# A nanobody against a bacterial 8-oxo-dGTP diphosphatase

The surface this nanobody covered on its target, a bacterial 8-oxo-dGTP diphosphatase, was a patch of hydrophobic and aromatic strand residues bordered by polar loops and a helix.

Target sequence: MIYKKIPKDFSPKFQVVSCYLEYQGTLLFLHRPEHKSQGGKWGMPAGKVEAGETTEEALVREIKEEAGVEINKNKLHYLDKIAVRHSEYDFIYHMYKIELNEIPKIKINPAEHQDYKWATPQDALSLDLVTDLDECIKMYH

Starting nanobody: QVQLQESGGGLVQAGGSLRLSCAASGSTISGSLAGWYRQAPGKQREFVAISFLGFIMYAGSVKGRFTISRDNAKNTVYLQMNSLEPEDTAVYYCNVVNTLGEYWGQGTQVTVSA

Backbone model:
């Protein structure tokens, strides 16, 4: 069961983080390789929080690994969280945003992504997005 | 209430590929967690893959070989299985979790021969 408000007794097995990198009203999208999971679709930096990390530290690591961008975790803005209760595991999905003052130099890891694009929220809805990212974009932008 | 029906299973030689489909009805899968699980004879059902809001996770044994995807317009979840091994032989189950509950398909048999 999916909850928009975390139940009081909720004990997640793991946590997931994602981040909208914003520059002058555009968002960063990463193009997945055709032969990998959700191949050929566009997504944003996201991943699982590792042992010993805060959610912000996980985002710094994921954004560096996926886009080659160094961000200041103190400038992250928390948007929302969703609890997922599943028969085999529970987890929390955290959503963040960061507004960048300058367009960063993107360095795609070709083992993980094939390209990148900056797009407005409106234009992004025309991309072949990873599943349900269009609903997330509409919700927060 | 979501109703799930798997298809695309069958017999395939080792090294081959199959694409499983899971047609959902009764509600949209948009905004839901979607997943694939499998159960081999005499074993407990095990996690294969999940997809939720751009997050994707795989079991270590299938990572790099299997791809979960979905088409919200067709209300369908997919599992592309490449480089199949005899150890992948199982009944494969589709799973959806939304704000109303957790739903399972009836399963489709995949058999990988040496």
């Amino acid at each position: 069961m999916i909850y928009k408000k975390i139940p009081k007794d909720f004990s997640p097995k793991f946590q997931v983080v994602s981040c909208y990198l914003e520059y002058q009203g555009t968002l960063l999208f990463l193009h997945r390789p055709e032969h990998k999971s959700q191949g050929g679709k566009w997504g944003m930096p996201a991943g699982k929080v590792e042992a010993g990390e805060t959610t912000e530290e996980a985002l710094v690591r994921e954004i560096k690994e996926e886009a080659g961008v160094e961000i200041n975790k103190n400038k992250l803005h928390y948007l929302d969280k969703i609890a997922v209760r599943h028969s085999e595991y529970d987890f929390i999905y955290h959503m963040y945003k960061i507004e960048l003052n300058e367009i960063p130099k993107i360095k795609i890891n070709p083992a993980e992504h094939q390209d990148y694009k900056w797009a407005t929220p409106q234009d992004a809805l025309s991309l072949d997005l990873v599943t349900d990212l269009d609903e997330c974009i509409k919700m927060y932008h | 209430q979501v109703q799930l029906q798997e298809s695309g299973g069958g017999l395939v030689q080792a090294g081959g590929s199959l694409r499983l489909s899971c047609a959902a009805s009764g509600s949209t899968i948009s905004g839901s967690l979607a997943g694939w699980y499998r159960q081999a004879p005499g074993k407990q059902r095990e996690f294969v893959a999940i997809s939720f809001l751009g997050f994707i996770m795989y079991a270590g044994s299938v990572k790099g070989r299997f791809t979960i995807s979905r088409d919200n317009a067709k209300n369908t979840v997919y599992l592309q299985m490449n480089s199949l091994e005899p150890e992948d032989t199982a009944v494969y189950y589709c799973n959806v979790v939304n704000t109303l509950g957790e739903y399972w398909g009836q399963g489709t048999q995949v058999t990988v021969s040496a």

Numbering runs sequentially along each chain rather than following an antibody scheme. All structures and outcomes here were predicted computationally, and none was tested experimentally. Each variant was built from and compared with the running best, initially the starting nanobody.

## The loops over the strand surface

The first variant combined S51→T in CDR2 with G101→I in CDR3, and the predicted effect was strongly negative. The original residues had only grazed the target's Q38 and M1, respectively. The variant could not be placed reliably, and neither swap could be blamed individually.

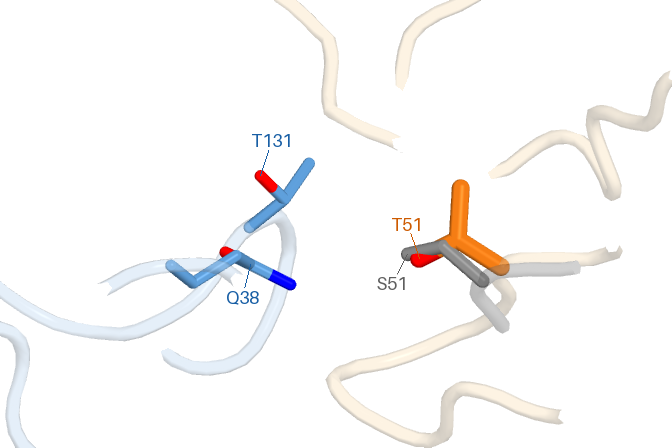
S51→T near target Q38 and T131, with the old side chain gray, the new one orange and target residues blue. These views use one predicted model apiece and draw its polar contacts as dashes; the text follows the consensus of the predictions, so the two can differ.

For I50→V in CDR2, the predicted effect was negative. Isoleucine had just reached the target's Y89, and with the shorter valine the binding mode became uncertain. The missing carbon may have supported that contact or the loop itself.

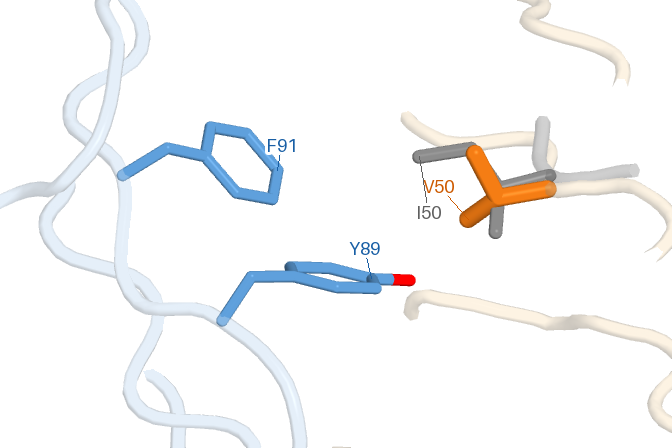
I50→V beside target Y89 and F91.

L33→Q in CDR1 had a large negative predicted effect. Leucine had rested against the target's F91, whereas glutamine left no dependable model of the complex. A polar amide was probably a poor partner for that aromatic surface.

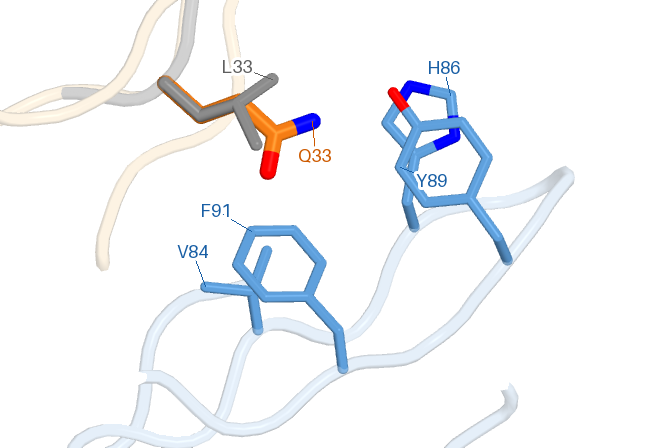
L33→Q, laid onto the earlier design's pose, with target V84, H86, Y89 and F91.

Together, S30→G in CDR1 and F52→Y in CDR2 were negative in their predicted effect. S30 had hydrogen-bonded to the target's E135, and F52 had nestled among target I2, I82, V84, F91 and Y93. No trustworthy pose emerged. Either removing serine's hydroxyl or burying tyrosine's could have been responsible.

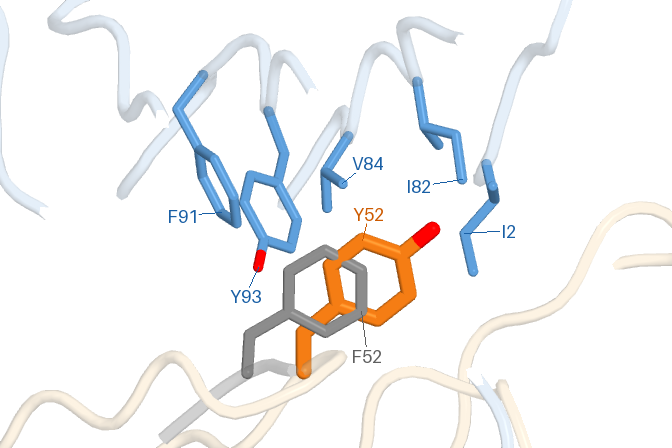
F52→Y among target I2, I82, V84, F91 and Y93.

## The CDR2 turn and the flanking loops

With G54→N in CDR2, the predicted effect was positive. Glycine had formed a backbone-to-backbone hydrogen bond with the target's T131. Asparagine instead bonded to the backbone of target M44 and lay against V130. Reaching this site apparently outweighed the loss of the old bond and of another between the binder's L53 backbone and target Y93. This variant became the running best.

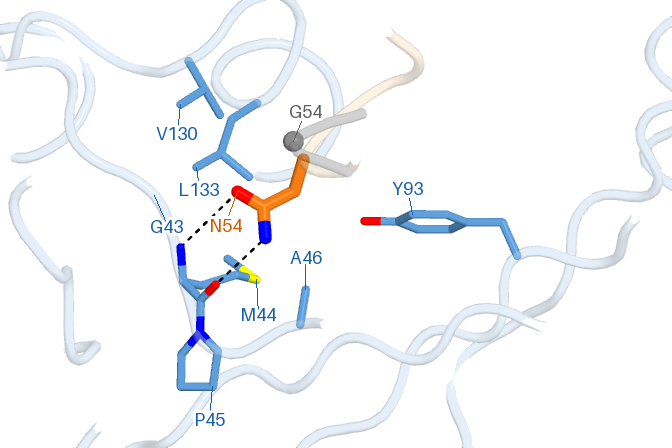
G54→N near target M44, A46, Y93 and V130.

E102→L in CDR3 produced a negative predicted effect. Glutamate had touched the target's H86 and S87, hydrogen-bonding to both the side chain and backbone of S87. Leucine kept only the H86 contact. The binder's framework also lost contacts, including the salt bridge from R45 to target E88, suggesting that glutamate helped seat this whole edge.

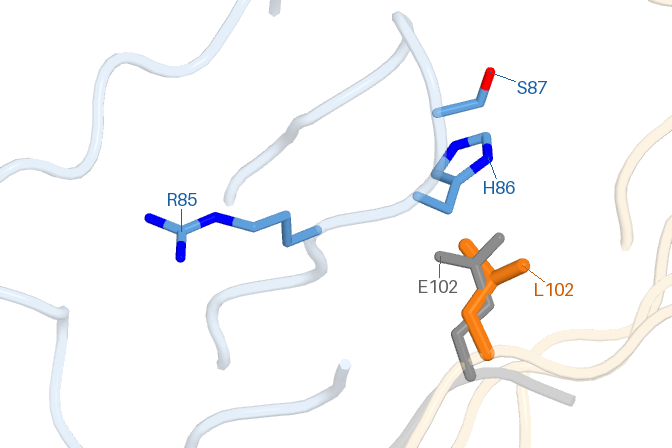
E102→L beside target R85, H86 and S87.

The predicted effect of S32→P in CDR1 was essentially neutral. Proline pressed against the target's I2 and D132, which serine had only brushed. Elsewhere, gains and losses may have cancelled: the binder's N54 acquired a hydrogen bond to target Y93, for example, while its L33 left target F91. The swap was not kept.

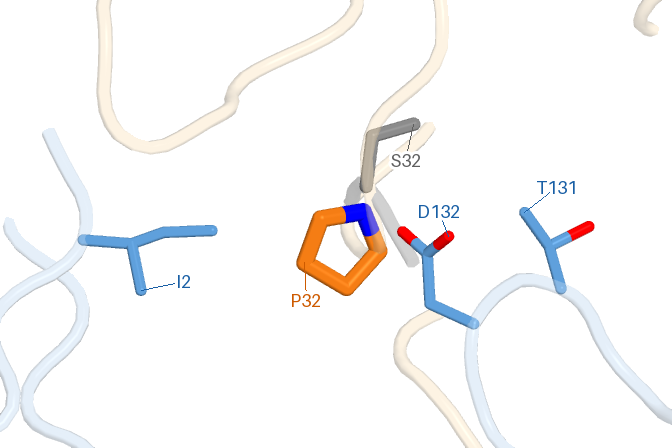
S32→P near target I2 and D132, with the old binder laid onto the new pose.

E102→N gave a negative predicted effect. Asparagine held no lasting contact with the target, so glutamate's bonds to S87 disappeared, and the binder's R45 again lost its salt bridge. Polarity alone seemed insufficient without glutamate's reach or charge.

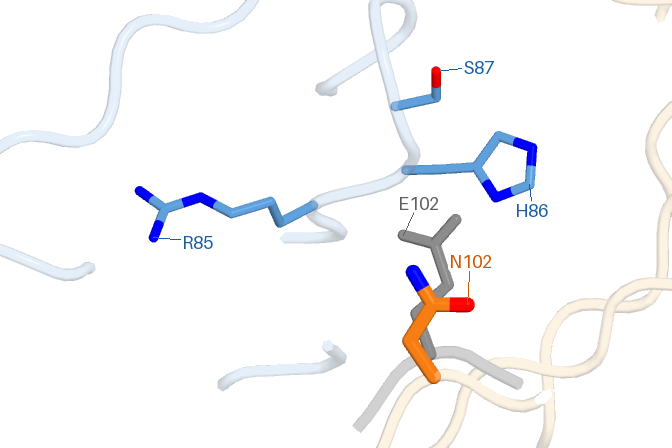
E102→N beside target R85, H86 and S87.

## CDR2 across the central patch

For M57→V, the predicted effect was sharply negative. Methionine had lain against the target's F14, while valine made no persistent contact. That loss alone need not explain so large a change, and branching next to the backbone may also have disturbed CDR2.

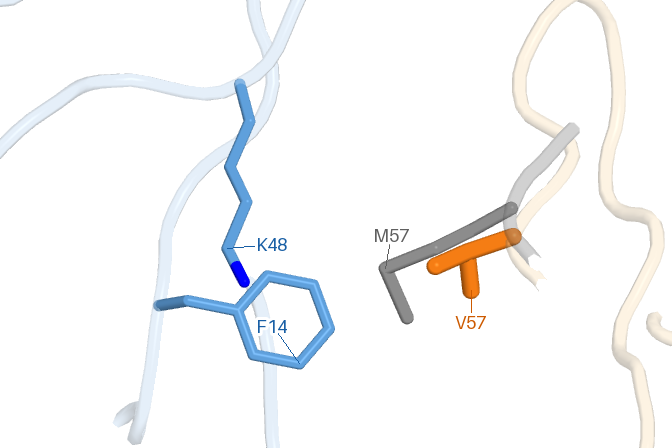
M57→V near target F14 and K48.

F55→Y had a negative predicted effect. Phenylalanine had contacted the target's F14, V16 and Y93. Tyrosine retained V16 and Y93 but traded F14 for G47, as though accommodating the hydroxyl had shifted the ring from its hydrophobic seat.

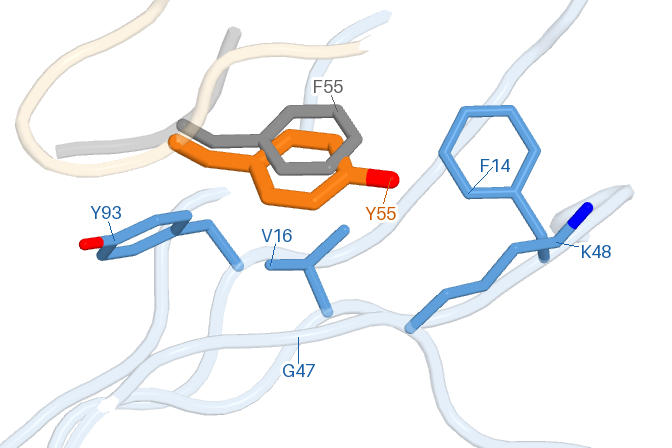
F55→Y among target F14, V16, G47 and Y93.

When N54→F was tried, the predicted effect was negative. The ring spread across the target's S18, M44, A46, V130, L133 and C136, but asparagine's hydrogen bond to the M44 backbone was gone. Broader contact apparently could not replace a well-placed polar group.

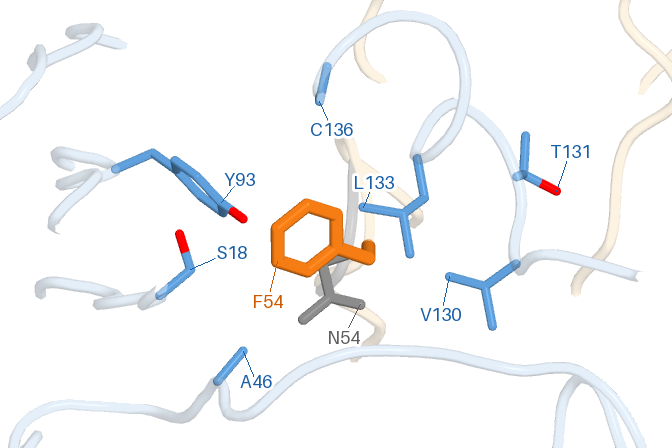
N54→F among target S18, A46, V130, L133 and C136.

S51→Y and L53→I, made together, had a positive predicted effect. Serine had lacked a stable contact at this stage, whereas tyrosine lay against the target's T131 and hydrogen-bonded to its side chain and backbone. Isoleucine kept leucine's contact with target Y93 and added D132, L133 and C136. The binder's N54 also settled against target M44 and A46, while its M57 left target F14. Either swap could have driven the gain, and both entered the running best.

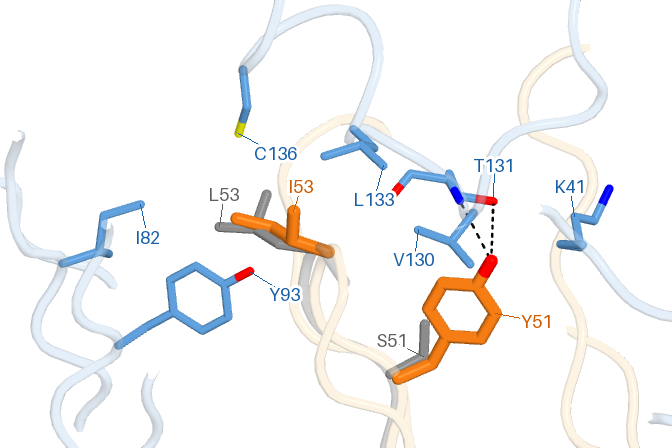
S51→Y and L53→I with target Y93, T131, L133 and C136.

## CDR2 between the target's loops and helix

The reversion N54→G had a strongly negative predicted effect. Asparagine had by then fitted against the target's G43, M44, A46 and V130, with hydrogen bonds to the M44 backbone and, through its own backbone, to Y93. Glycine offered only a backbone bond to target R32. Neighbouring binder residues found new contacts, but these seemingly could not replace asparagine's anchoring.

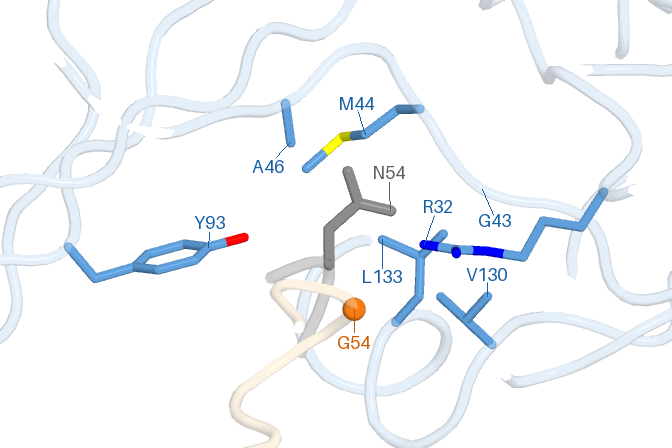
N54→G near target R32, G43, M44, A46 and V130.

For I53→F, the predicted effect was negative. Phenylalanine preserved contacts with the target's Y93, D132 and C136 but exchanged L133 for I82. A compact aliphatic side chain probably fitted against the helix better than a flat ring.

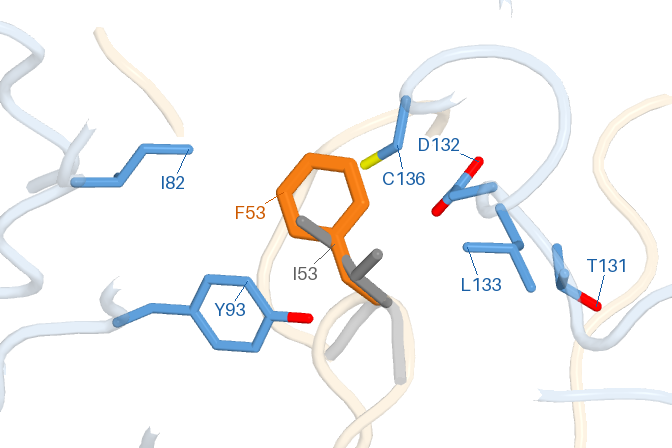
I53→F among target I82, Y93, L133 and C136.

Pairing S30→D with N54→Y gave a large negative predicted effect. S30 had been hydrogen-bonding to the target's D132, and N54 to the M44 backbone. The pair left the binder's position unresolved. Aspartate might have repelled D132, or tyrosine might have crowded asparagine's site, but these possibilities were not separated.

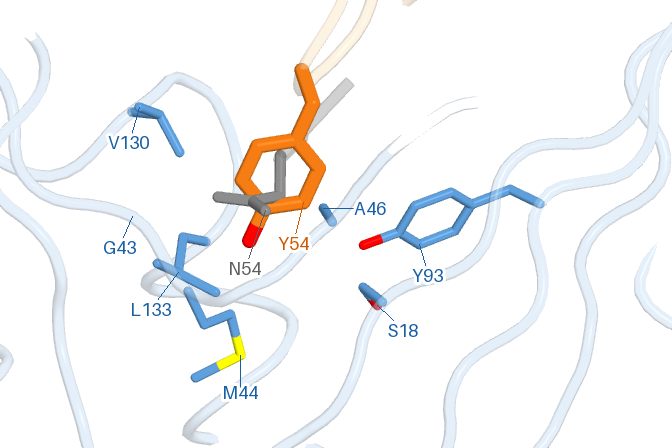
N54→Y near target G43, M44, A46 and V130.

## CDR2 beside the target's F14 and K48

M57→E was positive in its predicted effect. Methionine had by now only skimmed the target's K48, and glutamate made no sustained contact, while the binder's N54 lost touch with target V130. The contacts did not explain the gain, although long-range attraction to K48 was conceivable. The variant became the running best.

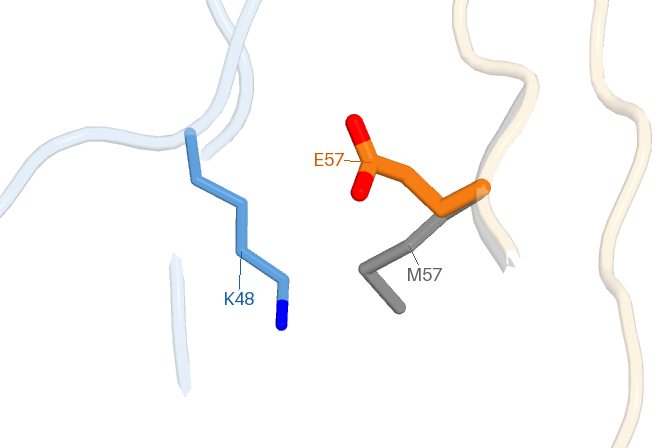
M57→E near target K48.

With F55→V and the CDR3 swap T99→V, the predicted effect was heavily negative. F55 had spanned the target's F14, V16, K48, F91 and Y93, and T99 had touched target I2. No reliable arrangement was found. Losing the ring was a plausible cause, though the accompanying swap prevented a firm attribution.

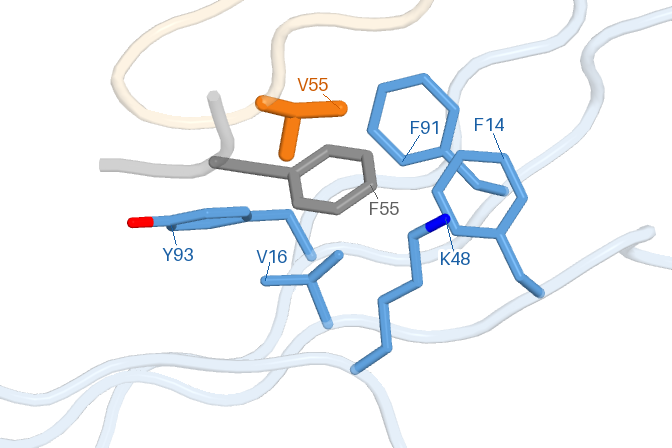
F55→V among target F14, V16, K48, F91 and Y93.

F55→I alone had a strongly negative predicted effect. Phenylalanine's broad contacts gave way to an uncertain pose, even with T99 intact. Since isoleucine is also hydrophobic, the site seemed to need the ring's size and flat shape.

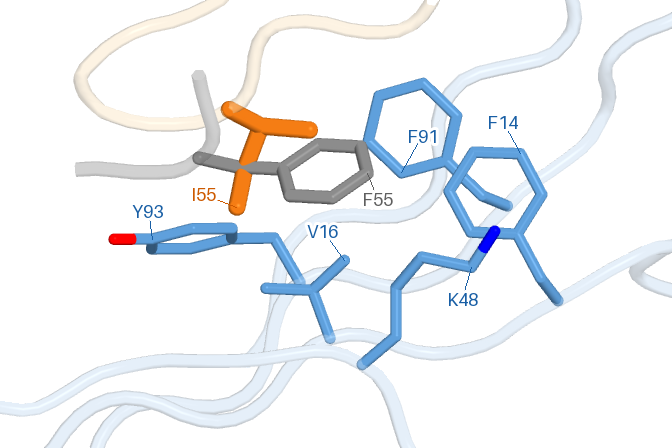
F55→I among target F14, V16, K48, F91 and Y93.

## What the target wants

The best design overall carried S51→Y, L53→I, G54→N and M57→E, all in CDR2. Its interface was modelled with confidence, and its predicted effect relative to the start was strongly positive.

Final nanobody: QVQLQESGGGLVQAGGSLRLSCAASGSTISGSLAGWYRQAPGKQREFVAIYFINFIEYAGSVKGRFTISRDNAKNTVYLQMNSLEPEDTAVYYCNVVNTLGEYWGQGTQVTVSA

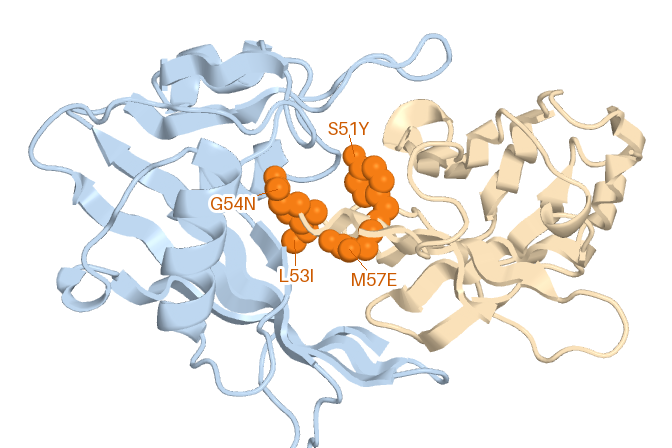
The final complex, with the target pale blue, the binder pale orange and side chains that differ from the start shown as orange spheres.

The predictions favored a hydrophobic centre on the binder: F52 and F55 over the target's strands, supported by L33 and I50. The evidence for phenylalanine was clearest at 55, since 52 was changed only in a pair. Beside this centre, they favored a compact polar N54 bonding to the target's M44 backbone. They also favored I53 against the helix together with Y51 on target T131.

At the edges, the predictions favored E102 reaching target S87, and glutamate at 57 for less clear reasons. The binder's Y37 and N95 bonded to target H86, and its R70 and N72 to target D132, though these positions were never varied.

The changes to avoid, by these predictions, were a polar amide at 33, valine at 50 or 57, a ring at 53 or 54, glycine at 54, a hydroxyl or branched aliphatic replacement at 55, and leucine or asparagine at 102.